The target was NADH dehydrogenase subunit E from Halanaerobium, or possibly one domain of it: MDEIIICVGSSCHLKGAEKVIEIFKEEKAKNNLDNIKISGSFCQGNCTEGVNIEINGQKIEAVNEENAGKIFKKHLLSDQNE

The starting binder was a nanobody: QLQLVETGGGLVKPGGSLRLSCVVSGFTISGYVMAWVRQAPGKELEWVSPIYVRLDFDIYEDSVKGRFTISTDNAKNTLYLQMSSLKPEDTAVYYCAREKGYFGSRIADHWGQGTQVTVSS

Predicted starting complex, target first:
């Protein structure tokens, strides 16, 4: 099971965390990916360049509403021979 | 008039389980961030689990993660907290609340009356 953790809090809110959550939930639903768990963690105040997330333990910084869809596809829909 | 009414509290032994309910009237929970908040005797408020209802997206305080589950029944306009593996330190008044502003703000504009949960041998 793949897991996505999205940082939430005042800094992440200003960087668009709610939009990132919406996009990831929409991509999960659009692609019928019942094997992906999306959850949150409280921000520790270090989201300086965008929303911080983790996908399967890999930290990804500077996520926003403009790149969230691409990040989702790259990490969760990509070909194994990428 | 907005009302949030909590039920399901009580006395339970350590290791036990309880399910809290919050029946909401006056607004539709799916349009808001809702939360369970608790206050132990002599302690400050602790946000146990906020939930962005429309997105079905929740967070758990570390001390309850894996033991508590927040959920909603939007048709009944009701919020639930399933508590298991209860410990004496979970003893508190548990409030249903509506968050104001952004998700995870830990600021509420409407509160229920609270329901007492006591975990004791």
């Amino acid at each position: 099971m793949d897991e996505i953790i999205i940082c939430v809090g005042s800094s992440c809110h200003l960087k668009g965390a709610e939009k990132v959550i919406e996009i990831f939930k929409e991509e999960k639903a659009k692609n019928n990916l019942d094997n992906i768990k999306i959850s949150g963690s409280f921000c520790q105040g270090n989201c300086t360049e965008g929303v911080n997330i983790e996908i399967n333990g890999q930290k990804i910084e500077a996520v926003n509403e403009e790149n969230a869809g691409k990040i989702f596809k790259k990490h969760l829909l990509s070909d194994q021979n990428e | 008039q907005l009302q949030l009414v909590e039920t399901g509290g009580g006395l339970v032994k350590p290791g036990g389980s309880l399910r809290l309910s919050c029946v909401v009237s006056g607004f539709t929970i799916s349009g808001y961030v809702m939360a369970w908040v608790r206050q132990a005797p002599g302690k400050e408020l602790e946000w146990v689990s906020p939930i962005y209802v429309r997105l079905d997206f929740d967070i758990y305080e570390d001390s309850v993660k894996g033991r508590f589950t927040i959920s909603t029944d939007n048709a009944k306009n009701t919020l639930y907290l399933q508590m298991s593996s209860l410990k004496p330190e979970d003893t508190a008044v548990y409030y249903c609340a509506r968050e104001k502003g952004y998700f995870g703000s830990r600021i509420a504009d409407h509160w229920g009356q609270g329901t007492q949960v006591t975990v004791s041998s």

The site comprised target strand residues I5, I6, V8 and I38 to F42, loop residue G9, and helical residues S10, H13, E18, I21, E22 and K25. The binder approached it with its CDR2 and CDR3 loops.

All structures and binding outcomes here were predicted by computation, and none came from an assay. Each mutant was made from the best design so far, the incumbent, and compared with it. Numbering runs sequentially along each chain, not by an antibody scheme, and residues are the binder's unless marked as the target's.

## Mutant 1: L55R

L55 in CDR2 lay against target I21 and E22, its backbone hydrogen-bonded to target K25. Relative to the incumbent, L55R was predicted to bind worse. No reliable pose emerged, but leucine's branched hydrocarbon probably suited target I21 better than a long, charged side chain.

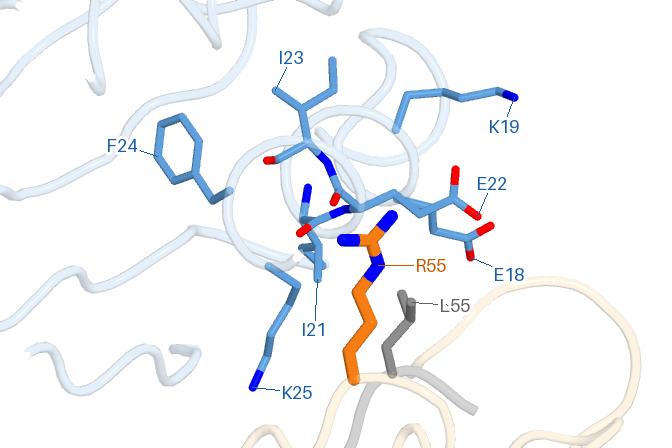
L55R laid onto the earlier pose, with the old side chain gray, the new one orange and target residues, including I21, E22 and K25, blue. These views use one predicted model apiece and draw its polar contacts as dashes; the description keeps to bonds found in a majority of the models.

## Mutant 2: F103R

F103 in CDR3 rested on target V8. With F103R, the modelled binder held the target less firmly. It could not be placed with confidence, although a charge beside the nonpolar valine was a plausible cost.

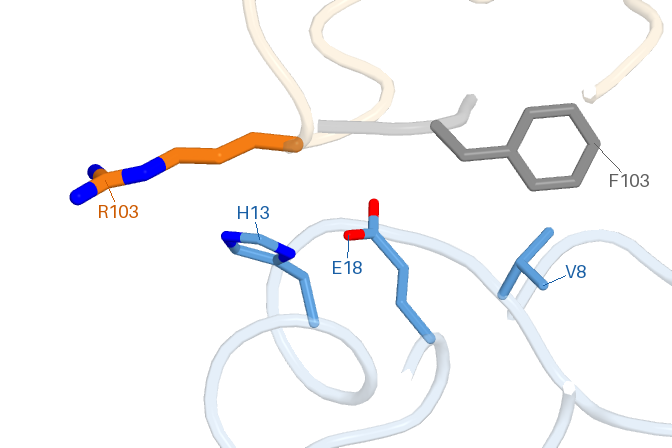
F103R laid onto the earlier pose, with target V8, H13 and E18.

## Mutant 3: G104L

G104 in CDR3 only grazed target F42. The G104L mutant's predicted affinity was about the same as the incumbent's, and the edit was not kept. Leucine reached target V8 and F42, but Y102 lost target S10 and H13, and F103 lost target V8. The gains and losses apparently cancelled.

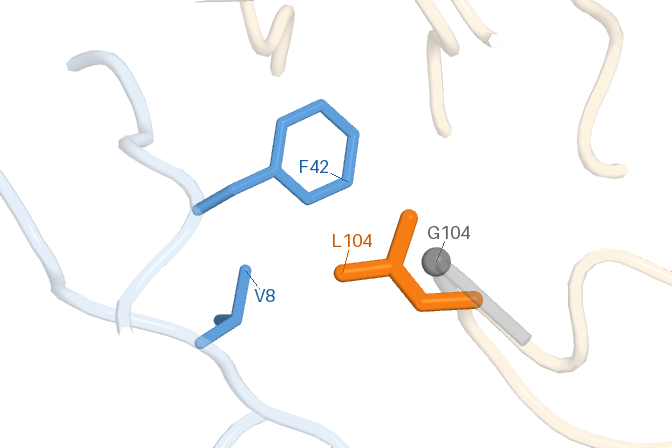
G104L with target V8 and F42.

## Mutant 4: F57W

F57W enlarged a CDR2 ring that sat between target helix residues I21 and K25 and target strand residues I6 and I38 to G40. The predicted grip was thereby loosened. The pose was uncertain, but the indole may have been too large for that space.

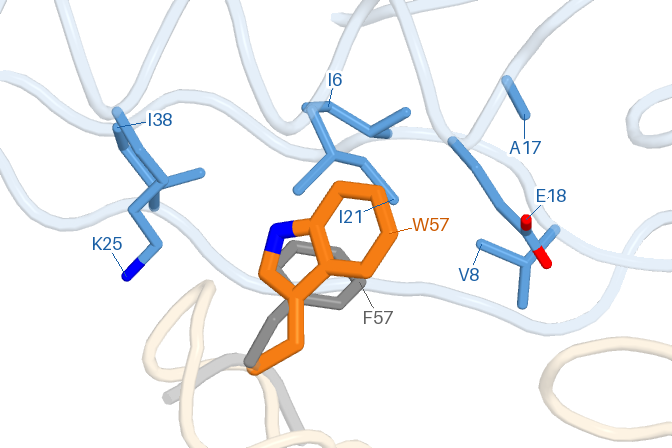
F57W laid onto the earlier pose, with target residues including I6, I21, K25 and I38.

## Mutant 5: R54N

R54 in CDR2 formed a salt bridge with target E22. R54N was expected to bind worse than the incumbent. No dependable pose was found; short, neutral asparagine presumably could not replace the charge pairing.

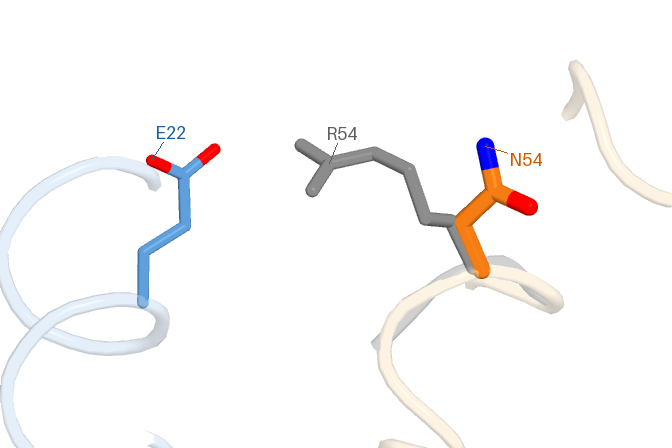
R54N with target E22.

## Mutant 6: D58P

D58 in CDR2 brushed target S39 and G40. With D58P, the binder was predicted to hold the target more firmly, and this mutant became the incumbent. P58 made a backbone-to-backbone hydrogen bond with target G40. Proline restricts backbone rotation, so it may have held its own carbonyl ready to meet the target strand.

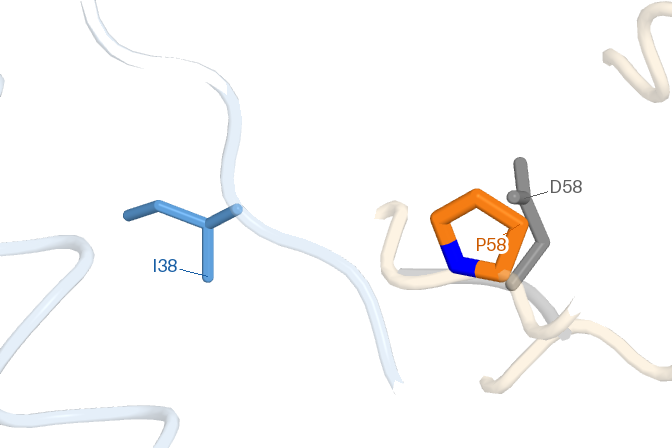
D58P with target I38.

## Mutant 7: F103P

F103P replaced the aromatic ring that leaned on target V8. The mutant's computed affinity was higher than the incumbent's, and the edit was carried forward. Proline only skimmed target V8 and G9, while F57 gained contact with that valine. The benefit may have come from reshaping CDR3 or from removing an awkward ring.

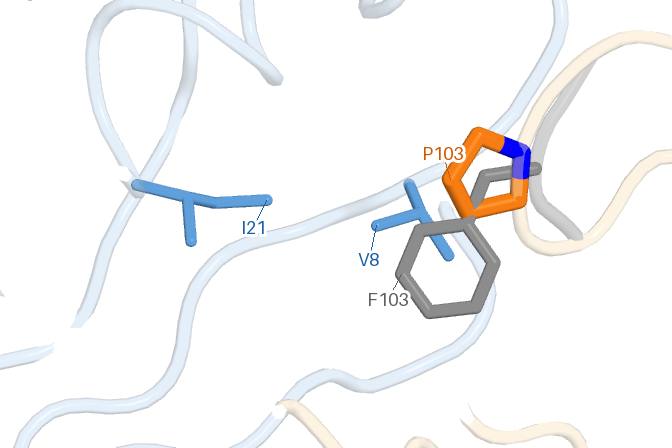
F103P with target V8 and I21.

## Mutant 8: P103L

P103L put a larger side chain where proline lightly touched target V8 and G9. The predicted grip stayed about as it was, and proline was retained. Leucine packed against target V8 and E18, but that glutamate lost a hydrogen bond from Y52 and a salt bridge from R54. Added packing seemed to offset the polar losses.

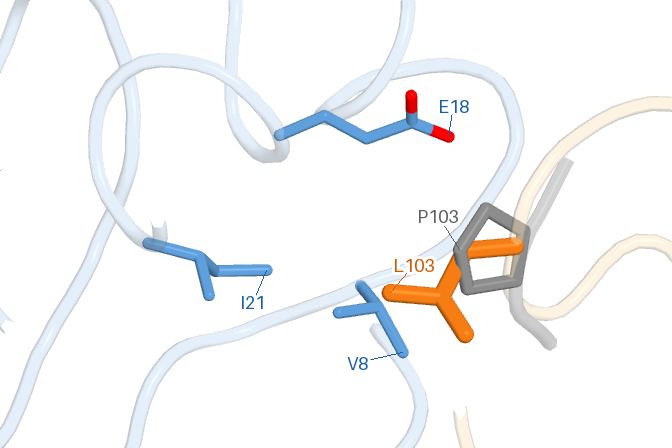
P103L with target V8, E18 and I21.

## Mutant 9: F57I

F57 now touched target I6, V8, I21, K25 and I38 to G40. Relative to the incumbent, F57I was predicted to bind far worse. No pose could be trusted, but the shorter, branched isoleucine probably could not span the gap between helix and strands.

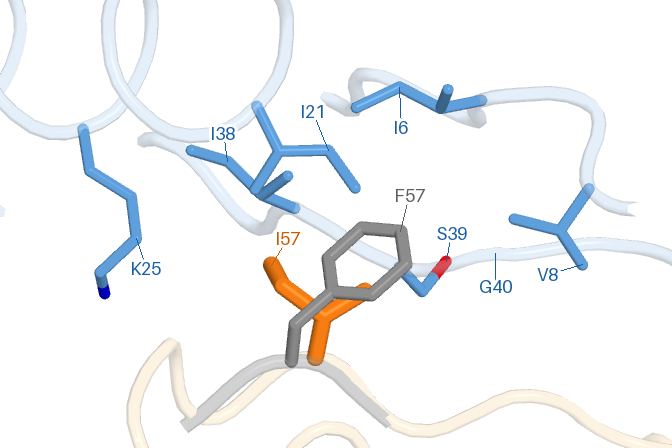
F57I with target I6, V8, I21, K25 and I38 to G40.

## Mutant 10: R106I

R106 in CDR3 lay against target F42. With R106I, the modelled binder held the target far less firmly. Isoleucine found no lasting contact. Y52 gained target I21 but lost its hydrogen bond to target E18, D56 lost its bond to target K25, and F57 left target V8. Arginine's reach, and perhaps a cation–π attraction to the ring, may have steadied the wider interface.

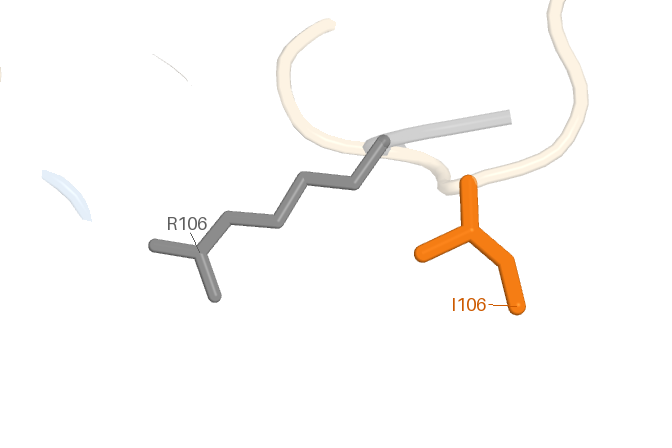
R106I, with the old binder laid onto the new pose and no target residue close enough to draw.

## Mutant 11: F57M

F57M put a flexible chain in place of the ring lodged between the target's helix and strands. Predicted affinity was far lower than the incumbent's. The mutant had no well-defined pose. Since methionine is also nonpolar, the position probably depended on phenylalanine's flat shape as well as its hydrophobicity.

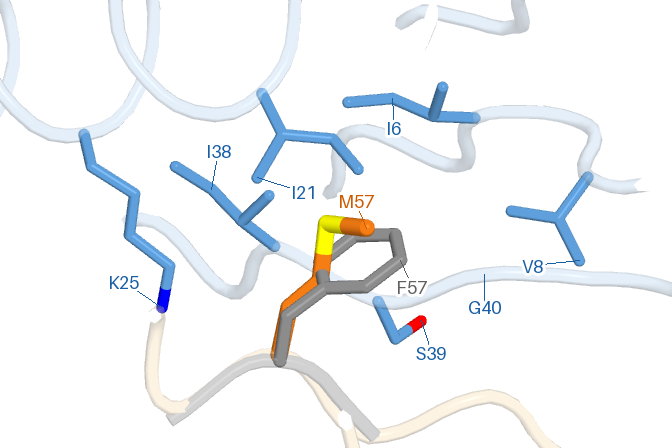
F57M laid onto the earlier pose, with target residues including I6, V8, I21 and I38.

## Mutant 12: R106Y

R106Y exchanged the arginine on target F42 for an aromatic residue. The computed grip was thereby loosened. Tyrosine made only glancing contact with that phenylalanine, suggesting that a neutral ring was a poor substitute for a long, flexible cation.

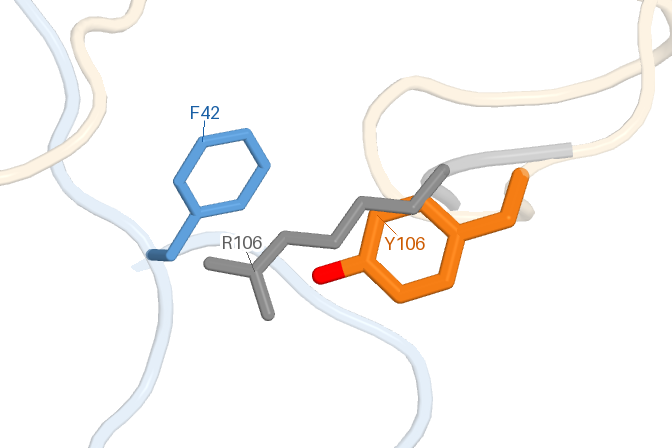
R106Y with target F42.

## Mutant 13: I59Y

I59 in CDR2 nestled against target V8, G40, S41 and F42. I59Y was predicted to bind far worse than the incumbent. Its placement was unresolved, but tyrosine was probably too bulky to sit so close to the strands.

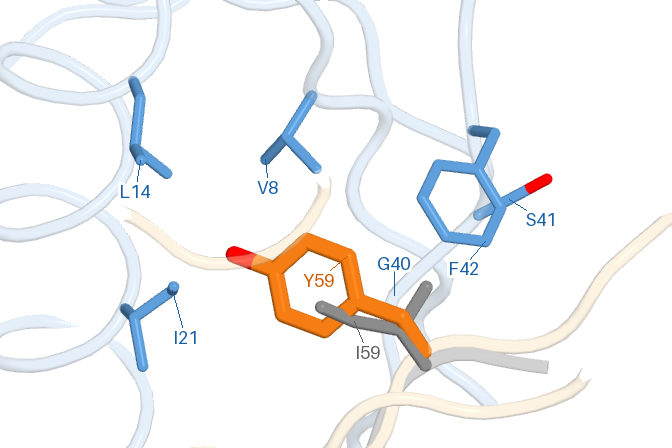
I59Y with target residues including V8, G40, S41 and F42.

## Mutant 14: V33T

V33 in CDR1 had no consistent contact with the target. With V33T, the binder was predicted to hold more firmly, and this mutant became the incumbent. Threonine made no steady contact either. Elsewhere, Y102 gained a hydrogen bond to the backbone of target S10, and P103 settled against target E18, which lost its contacts with Y52 and R54. The effect seemed indirect, and the contacts did not fully explain it.

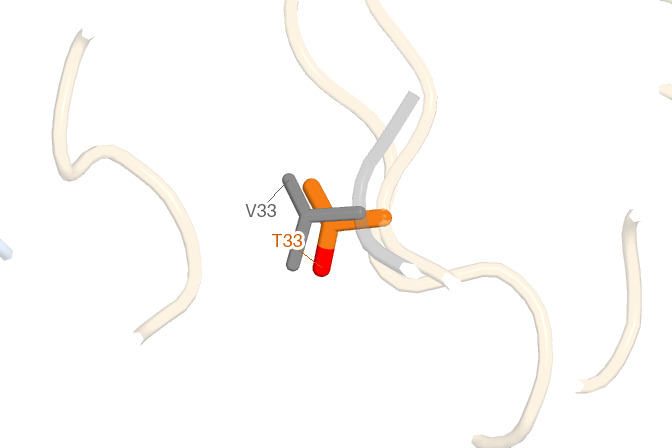
V33T, with no target residue close enough to draw.

## Mutant 15: Y102S

Y102 in CDR3 covered target G9, S10 and H13 and hydrogen-bonded to that serine's backbone. The Y102S mutant's computed affinity was lower than the incumbent's. S102 touched only target L14. Although Y52 regained target E18, F57 lost target K25, Y60 lost target S39, and P103 lost target E18. Serine probably lacked the reach and surface of the ring.

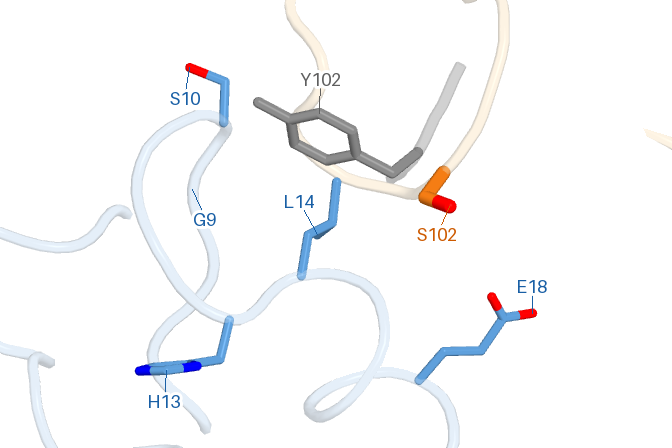
Y102S with target G9, S10, H13, L14 and E18.

## Mutant 16: G104M

G104M added a side chain where glycine just brushed target V8 and F42. The predicted grip was greatly loosened. Methionine packed against target V8, G9 and F42, while Y52 and R54 replaced P103 on target E18. These contacts did not explain so large a loss, though the loop, now containing P103, may have needed glycine's backbone freedom.

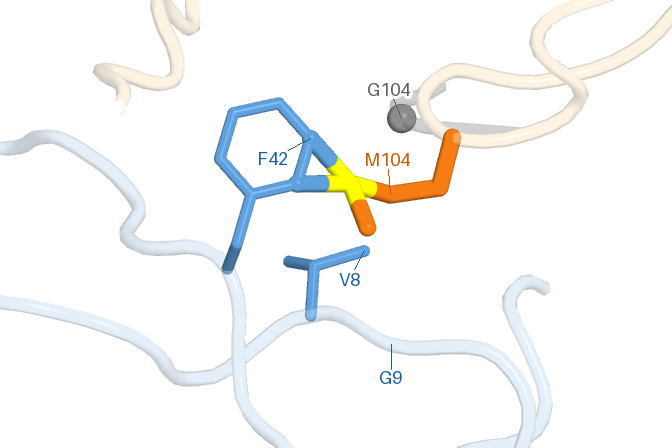
G104M with target V8, G9 and F42.

## Mutant 17: D56P

The backbone of D56 in CDR2 hydrogen-bonded to target K25. Relative to the incumbent, D56P was expected to bind far worse. No convincing pose resulted. Proline may have distorted the stretch of backbone that met the lysine and positioned F57.

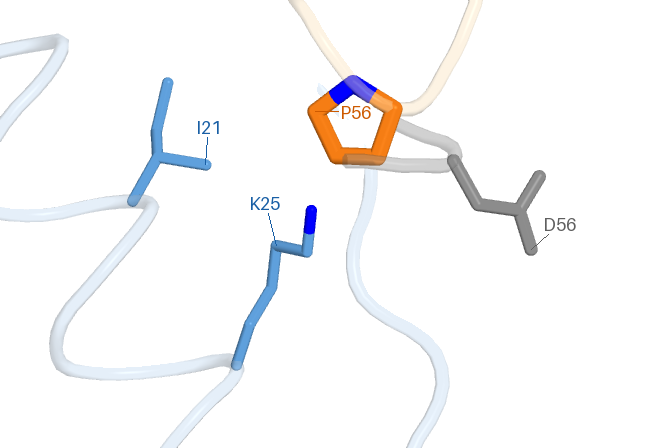
D56P with target I21 and K25.

## Mutant 18: I59N

I59 still lay on target V8 and G40 to F42. With I59N, the modelled binder held the target far less firmly. The complex was poorly defined, but a polar amide probably fared badly against this largely nonpolar patch.

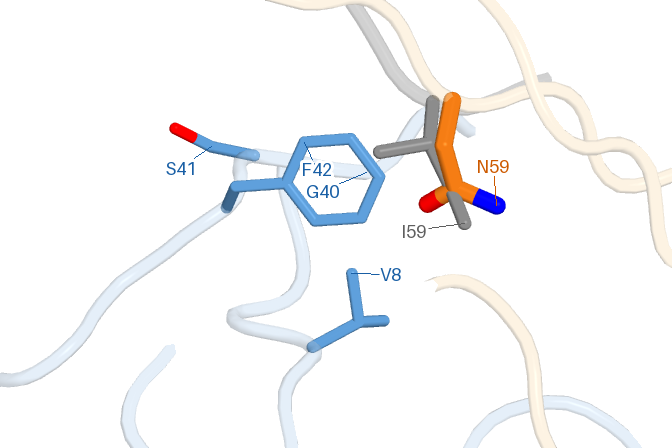
I59N with target V8, G40, S41 and F42.

## Mutant 19: P58S

P58 touched target S39 and shared a backbone hydrogen bond with target G40. The P58S mutant's predicted affinity was lower than the incumbent's. Serine kept the bond but lost the packing, while Y52 gained contact with target E18. Proline's value therefore seemed to extend beyond the bond, to its rigidity or its ring's contact.

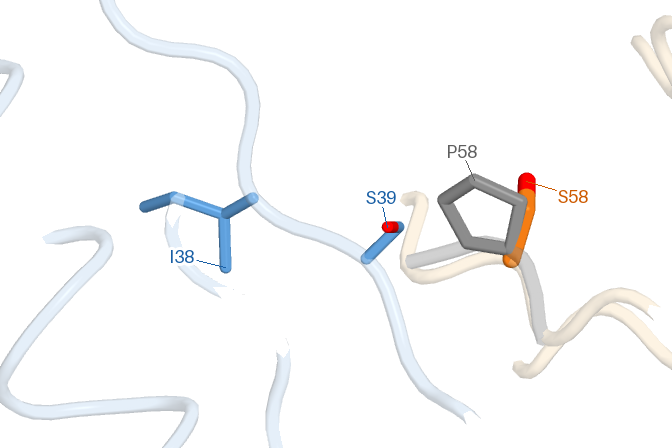
P58S with target I38 and S39.

## The final design

The best design carried V33T, D58P and F103P: QLQLVETGGGLVKPGGSLRLSCVVSGFTISGYTMAWVRQAPGKELEWVSPIYVRLDFPIYEDSVKGRFTISTDNAKNTLYLQMSSLKPEDTAVYYCAREKGYPGSRIADHWGQGTQVTVSS

It was predicted to bind far better than the start, and its interface was modelled with moderate confidence.

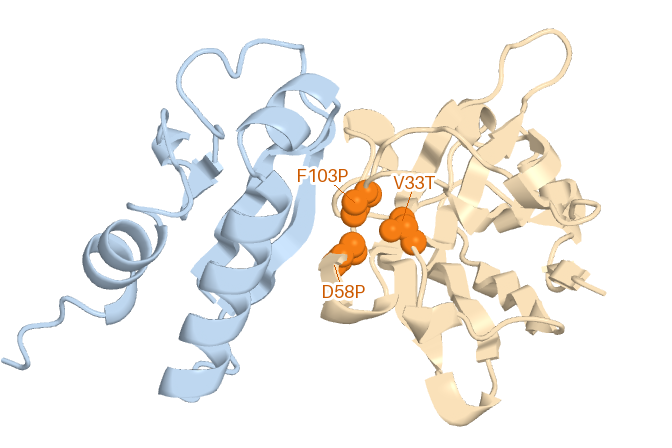
The final complex, with the target pale blue, the binder pale orange and the side chains changed by V33T, D58P and F103P as orange spheres.

The predictions favored a binder whose CDR2 carried the interface, with phenylalanine at 57 between the target's helix and strands, a compact nonpolar residue at 59, leucine at 55, and arginine at 54 facing target E22. The backbones of P58 and framework Y60 paired with target G40, and those of L55 and D56 met target K25. W47, P50 and I59 gathered around target F42, where arginine was preferred at 106. Tyrosine at 102 covered target G9, S10 and H13, proline or leucine suited 103, and threonine at 33 apparently helped indirectly.

The predictions disfavored reshaping the side chain at 57, adding bulk or polarity at 59, placing arginine at 55 or 103, removing the charge at 54 or 106, and shrinking 102. Proline suited 58 but not 56, and larger residues at 104 added contacts without improving predicted binding, methionine at a heavy cost.